# Fitting a minibinder to a hydrogenase maturation protease

The target is a hydrogenase maturation protease from Desulfovibrionaceae, or possibly one domain of it. Its binding site comprises a strand, the flanking loops and a neighboring helix.

Target sequence: MKKVLVLGVGNIICKDEGLGVHAVKELMNEYDFPNNVELMDGGTLGVSLMGKLTDCDLLIVVDAVLGGHEPGSVYHLINNDLRKSKAFRDSMHQTDLVDTLLLCELAGKRPECIVIGMEPYNWQDLGSELSPKIKERLPLLKQMIIEELNTQKIKVVKR

Starting binder, 92 residues: MTEEELLKKYPKAGKEYFKAKREFLEENKDNPDAPEYMVLLVFDANDPDKPPPASLVRDLAPFFPDGGVLELVLIPDPETGKEYVIIRYNLN

A model of the two together, with the target as the first chain:
């Protein structure tokens, strides 16, 4: 059975920069996931992250994406070459992740990686709360994550 | 999944995708000014005849050349109130 890691990234004290972490934490509270799916706040696991990444088959990175569309736009990005992806680079927190994934590739255990994210409205101010526009649309981001799990034939149960 | 199987599953979106891809490659063959990406599909996210976006993008992914990115973006249109999907292919 395919192992999936859903990794929320971003700084939750900089408003919408943390929208990925907010989405993942809400999903943890709203759904029951099978044993082959792990959801994780990625902002706390720098060094140990490689062990998690080499142990999964699919990595879903949930992050703010600066893709140039309206705030609240939801992205689903599939990348087949980490070194060349301009669109993957639009994910705000991708630099350390891409380097880690390339190290996993050298070890022969790189997961498939996709980005599911949202265009932020305000990521420049301090604040623990998402802007109203992003908060309103966060359910669409969460729905895209659930749809992706459904394409992997993974059943999730809403609490 | 073959191209024929994809077109059977997504007759409208698949036809539009392969047509746009073919035309882009023909128009930009030997073109040093070719854009970095092409828009392949644009449709109303709430159209009942359209597939779920994640399913569509996952089924389209194997038909992209190596070195590219398949991008799906779900965009609110502030003027019409419609939600629409853009699928584009980044050639870098």
């Amino acid at each position: 059975m395919k192992k999936v890691l859903v990794l929320g990234v971003g700084n939750i004290i900089c408003k919408d920069e943390g929208l990925g972490v907010h989405a993942v934490k809400e999903l943890m509270n709203e759904y029951d996931f099978p044993n082959n799916v792990e959801l994780m706040d990625g902002g706390t696991l720098g060094v140990s992250l490689m062990g998690k990444l080499t142990d999964c088959d699919l990595l879903i990175v949930v992050d703010a994406v600066l893709g140039g569309h309206e705030p609240g736009s939801v992205y689903h990005l599939i990348n087949n070459d980490l070194r060349k992806s301009k669109a993957f680079r639009d994910s705000m927190h991708q630099t350390d992740l891409v380097d880690t994934l390339l190290l996993c590739e050298l070890a022969g255990k790189r997961p498939e990686c996709i980005v599911i994210g949202m265009e932020p409205y305000n990521w420049q101010d301090l604040g623990s709360e998402l802007s109203p526009k992003i908060k309103e649309r966060l359910p669409l981001l969460k729905q895209m994550i659930i749809e992706e799990l459904n394409t992997q034939k993974i059943k999730v149960v809403k609490r | 999944m073959t191209e024929e199987e994809l077109l059977k599953k997504y007759p409208k979106a698949g036809k539009e995708y392969f047509k746009a891809k073919r035309e882009f490659l023909e128009e930009n063959k030997d073109n040093p000014d070719a854009p970095e990406y092409m828009v392949l599909l644009v449709f109303d996210a709430n159209d009942p005849d359209k597939p779920p976006p994640a399913s569509l993008v996952r089924d389209l992914a194997p038909f992209f050349p190596d070195g590219g990115v398949l991008e799906l973006v779900l965009i609110p249109d502030p003027e019409t109130g419609k939600e629409y999907v853009i699928i584009r292919y980044n050639l870098n």

The binder's second strand pairs with the backbone of target V74, H76 and I78, while its third helix lies against target E147, E148 and T151. All structures and binding outcomes here are computed, not measured. Each trial makes replacements in the binder and is compared with the baseline, the best design so far.

## The third helix and its surroundings

Trial 1. What does R58K/A61G do in the third helix?

Result: It is predicted to diminish binding. In the baseline, R58 forms salt bridges with target E112 and E148, and A61 rests on target I78. Lysine keeps the charge and glycine may loosen the helix, but the variant cannot be placed reliably, leaving the cause uncertain.

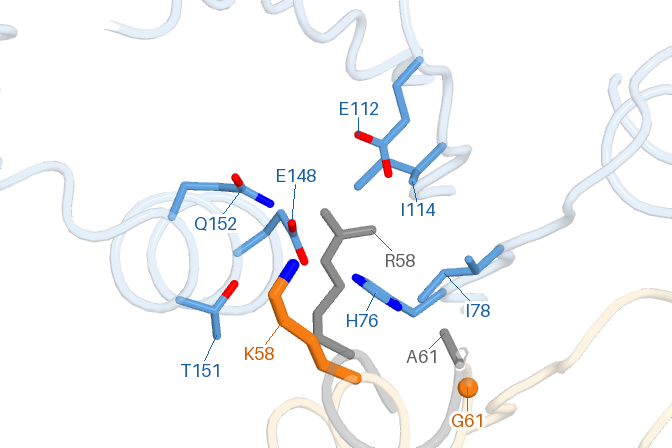
R58K/A61G near target I78, E112 and E148, with old side chains gray, new ones orange and target residues blue. These views use one predicted model apiece and draw its polar contacts as dashes; the text follows the consensus of the predictions, so the two can differ.

Trial 2. How does R58L/R88G fare?

Result: Predicted binding diminishes. Leucine cannot form R58's salt bridges, and glycine removes a third-strand side chain that grazed target G67 and H69. No dependable model of the complex shows which matters.

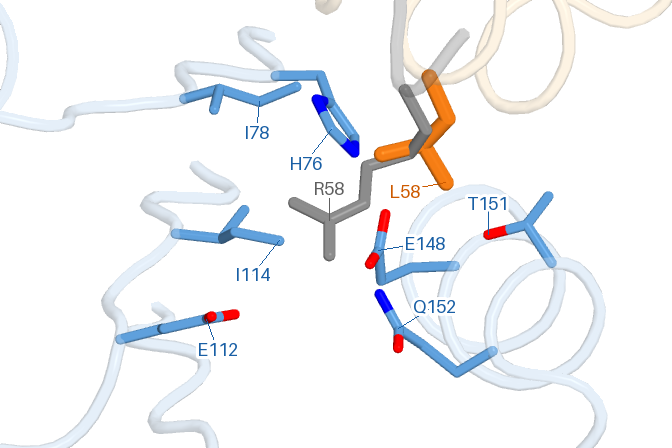
R58L near target E112, E148 and T151.

Trial 3. What follows from R58A/L72V?

Result: This pair is also expected to diminish binding. Alanine removes the charge at 58, and valine shortens a strand residue lying on target H76. Either could cost contact, but the binder's placement is unresolved.

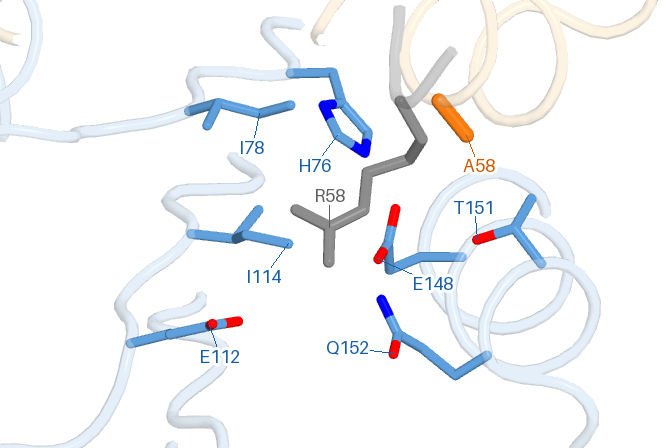
R58A near target E112, E148 and T151.

Trial 4. What happens with A54V/P78K, in the helix and a loop?

Result: It is predicted to boost binding greatly and becomes the baseline. A54 met only target E147, whereas V54 also reaches target H76, E148 and T151. K78 gives up proline's contact with target E70, and binder L72 gains one with target M144. Fuller packing at 54 is the likely benefit, though it is not tested alone.

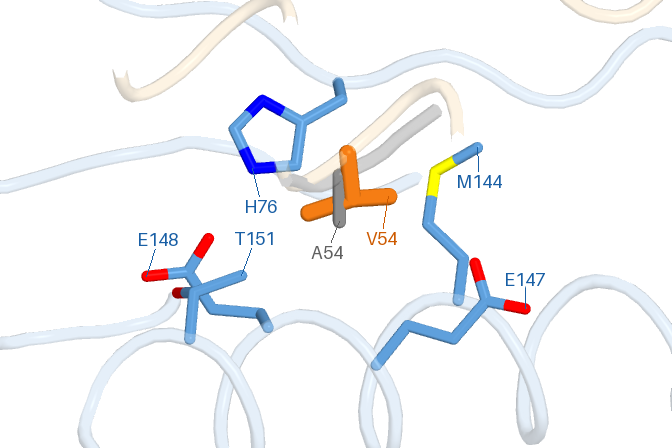
A54V near target H76, E147, E148 and T151.

Trial 5. How does S55E/R58H/A61L/K78P compare?

Result: The set is predicted to boost binding and is carried forward. H58 exchanges arginine's salt bridges for a hydrogen bond to target E148 and packing against target E148 and T151. L61 extends beyond target I78 to target N79 and N80, P78 regains target E70, and position 55 still only brushes target T151. The added packing may outweigh the lost charge pairs, but no single replacement can be credited.

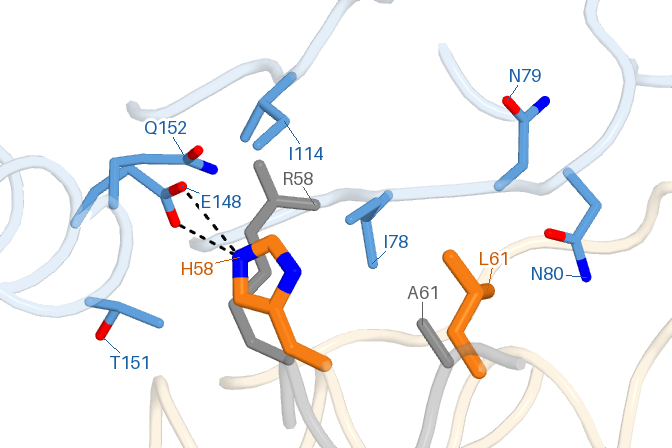
R58H/A61L near target I78, N79, N80, E148 and T151.

## The paired strand and nearby residues

Trial 6. What does L72V/L74K do along the second strand?

Result: Predicted binding diminishes sharply. Both backbone hydrogen bonds survive, but V72 loses leucine's packing against target H76 and M144. K74 leaves target L140 for target M144 and a salt bridge with target E147. The new charge pair apparently cannot offset the lost nonpolar contact.

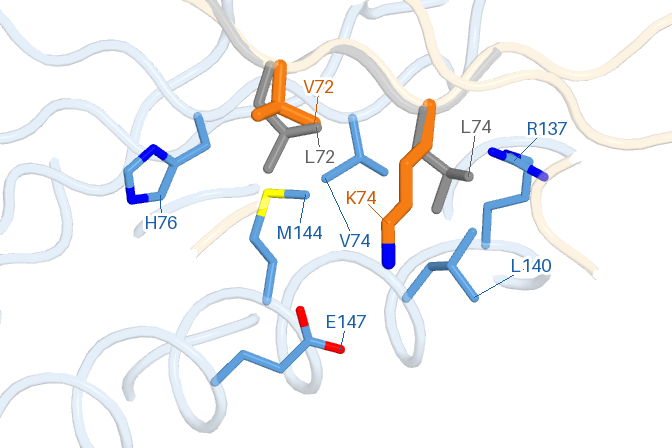
L72V/L74K near target H76, L140, M144 and E147.

Trial 7. What is the effect of Y17F/L72Y?

Result: The pair is predicted to boost binding and joins the baseline. Position 17 has no lasting target contact before or after. Y72 keeps leucine's backbone bond to target H76 and its packing against target H76 and M144. An aromatic ring may cover these side chains better, although the unchanged contacts do not explain the gain.

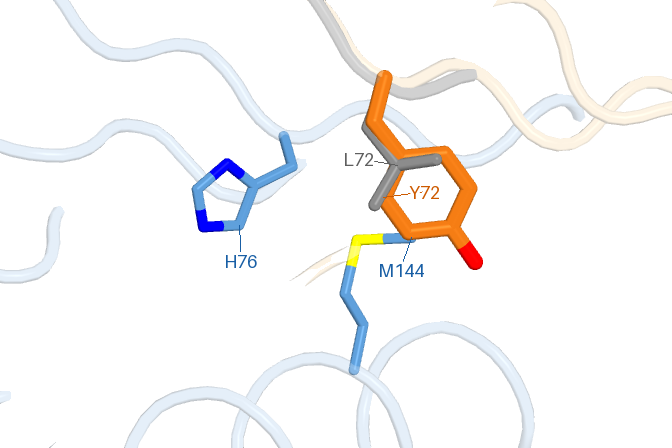
L72Y beside target H76 and M144.

Trial 8. How does E55V/G67K/V69L/P76V fare?

Result: It is expected to diminish binding greatly. In the baseline, G67's backbone bonds to target S85, V69 meets target L77 and A87, and P76 sits against target E70, S73 and R137; E55 is peripheral. Replacing glycine and proline could alter the backbone's shape, but no reliable complex emerges to check this.

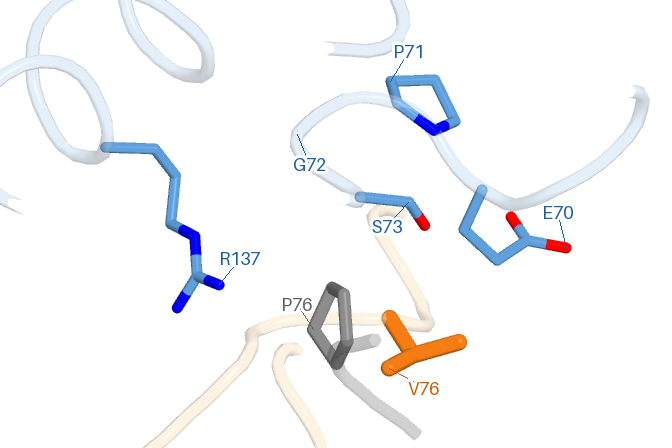
P76V near target E70, S73 and R137.

## The helix flank and surrounding loops

Trial 9. What comes of V57Y/D66Y?

Result: Modelled binding diminishes steeply. V57 only grazed target H76, while Y57 packs against target H76 and I78 and hydrogen-bonds to their backbone. Position 66 stays marginal, and binder V54 loses target E148. The ring at 57 may displace the helix, but the contacts do not clearly account for so large a loss.

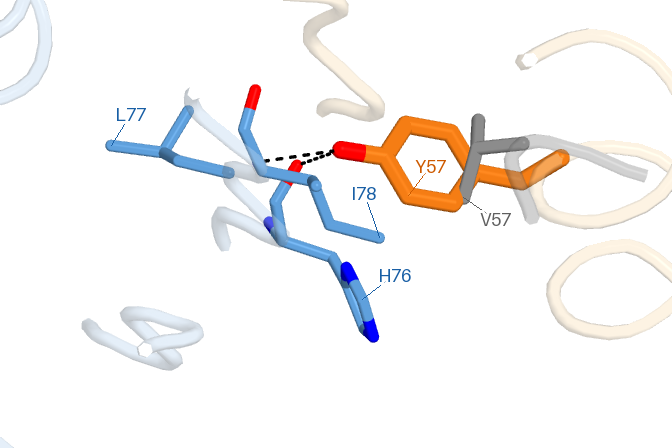
V57Y beside target H76, L77 and I78.

Trial 10. What about V57R/E83A?

Result: This too is predicted to diminish binding greatly. R57 gains a hydrogen bond to target H76, but A83 loses the salt bridge to target R137. Binder V54 also shifts off target H76, so disturbed helix packing and the missing charge pair are both plausible causes.

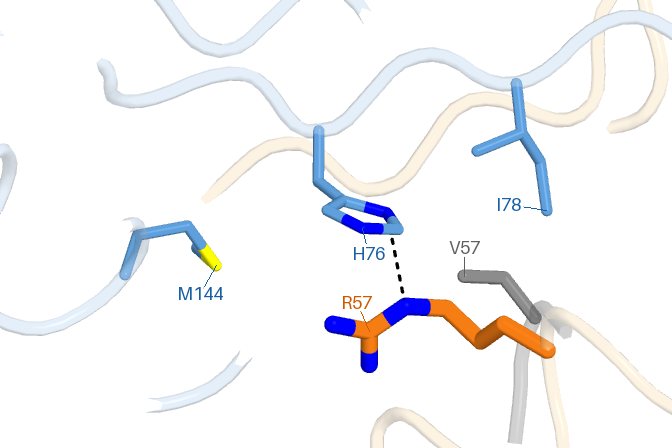
V57R near target H76, I78 and M144.

Trial 11. How does E36D/D66A/V69E/E71Q compare?

Result: The combination is expected to diminish binding. The shorter D36 loses a salt bridge to target R89, while position 66 remains peripheral. Q71 removes a negative charge near target D90, but E69 introduces another. These electrostatic costs may outweigh E69's new hydrogen bond to the backbone of target F88.

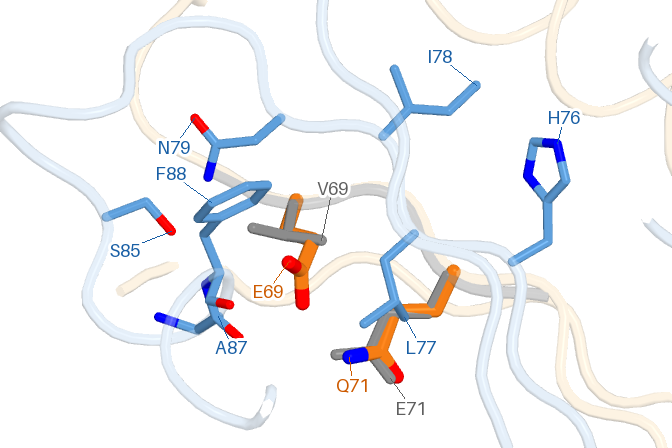
V69E/E71Q near target L77, A87 and F88.

## Packing across helix and strand

Trial 12. What does H58A/L61A do?

Result: Predicted binding diminishes greatly. A58 loses histidine's hold on target E148 and T151, and A61 keeps target I78 but no longer reaches target N79 or N80. Methyl groups seem too short to span this surface.

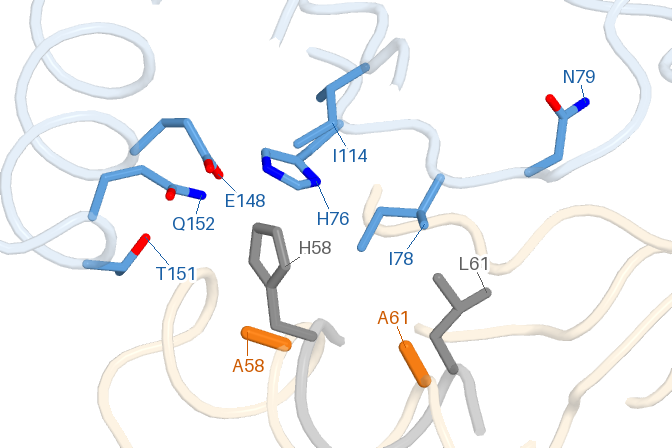
H58A/L61A near target I78, N79, E148 and T151.

Trial 13. What happens when V54A/E55S/L61A/Y72L restores four starting residues?

Result: It is predicted to diminish binding sharply. Position 54 loses target H76 and E148, 61 loses steady contact altogether, and 72 loses target M144, while 55 changes little. This suggests that the larger side chains matter as a group.

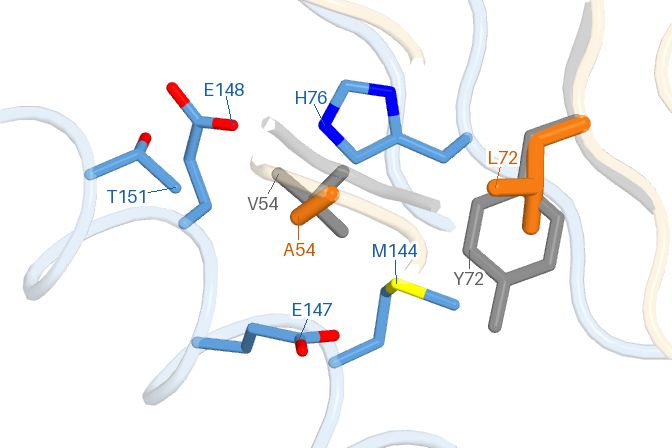
V54A/Y72L near target H76, M144, E147 and E148.

Trial 14. What follows from Y37W/D66N/L74I/N90S?

Result: Predicted binding is about the same, so the baseline stays. I74 keeps the backbone bond to target V74 and adds packing against target L140 and M144. Positions 37 and 90 lose faint contacts around target R89, and 66 still skims target K84. Extra contact need not bring a net gain.

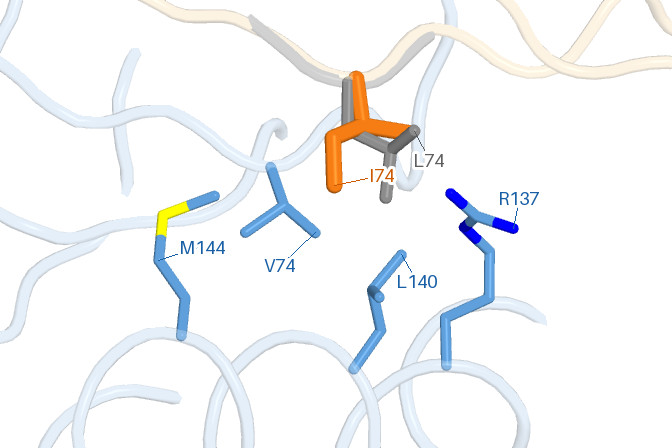
L74I near target V74, L140 and M144.

Trial 15. How does L61A/L74V fare?

Result: The pair is expected to diminish binding greatly. V74 preserves strand pairing and touches target L140, but A61 only grazes target I78, where leucine covered target I78, N79 and N80. Position 61 is the likelier cause, in line with trials 12 and 13, though L61A never appears alone.

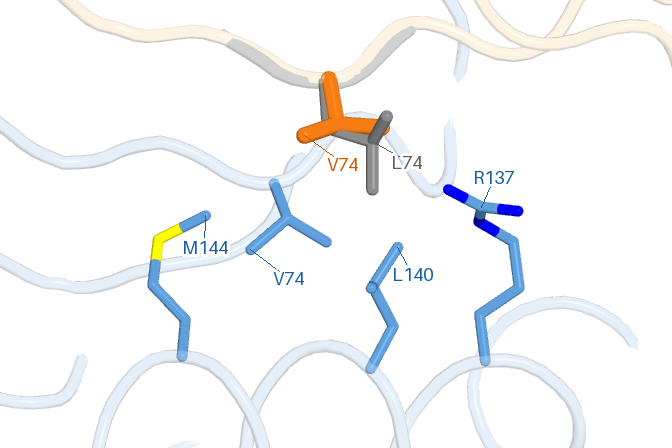
L74V near target V74, L140 and M144.

Trial 16. What is the effect of L61I/I75T?

Result: Modelled binding is essentially unchanged, and the baseline stays. I61 packs less widely than leucine but retains target I78 and makes a backbone hydrogen bond to target N80. T75 trades packing against target H69 for a hydrogen bond to target S73. Isoleucine appears to supply enough bulk at 61.

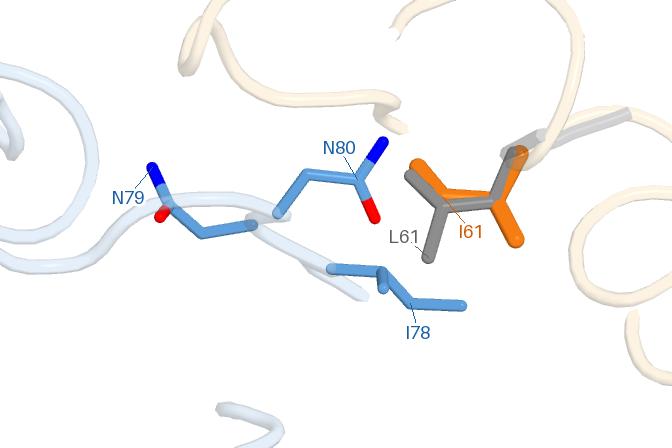
L61I beside target I78, N79 and N80.

## The whole interface

The best design comes from trial 7. It carries Y17F/A54V/S55E/R58H/A61L/L72Y, which together are predicted to boost binding greatly over the start, and its interface is modelled with confidence.

Final sequence: MTEEELLKKYPKAGKEFFKAKREFLEENKDNPDAPEYMVLLVFDANDPDKPPPVELVHDLLPFFPDGGVLEYVLIPDPETGKEYVIIRYNLN

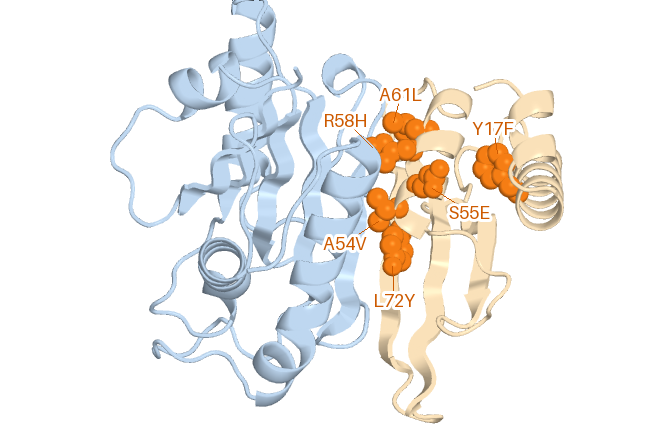
The final complex, with the target pale blue, the binder pale orange and side chains that differ from the start as orange spheres.

The predictions favor a binder strand whose positions 70, 72 and 74 pair with target I78, H76 and V74. They prefer a large side chain such as tyrosine at 72, over target H76 and M144, and accept leucine or isoleucine at 74. On the binder helix they favor valine at 54, a compact residue at 57, histidine at 58 facing target E148, and leucine or isoleucine at 61 against target I78. At the rim, the favored design retains G67 and P76, with glutamates at 36 and 83 reaching target R89 and R137.

The predictions argue against alanine at 58 or 61, tyrosine or arginine at 57, valine at 72, lysine at 74, and an acidic residue at 69 near target D90. Because every trial combines replacements, each of these preferences remains an inference.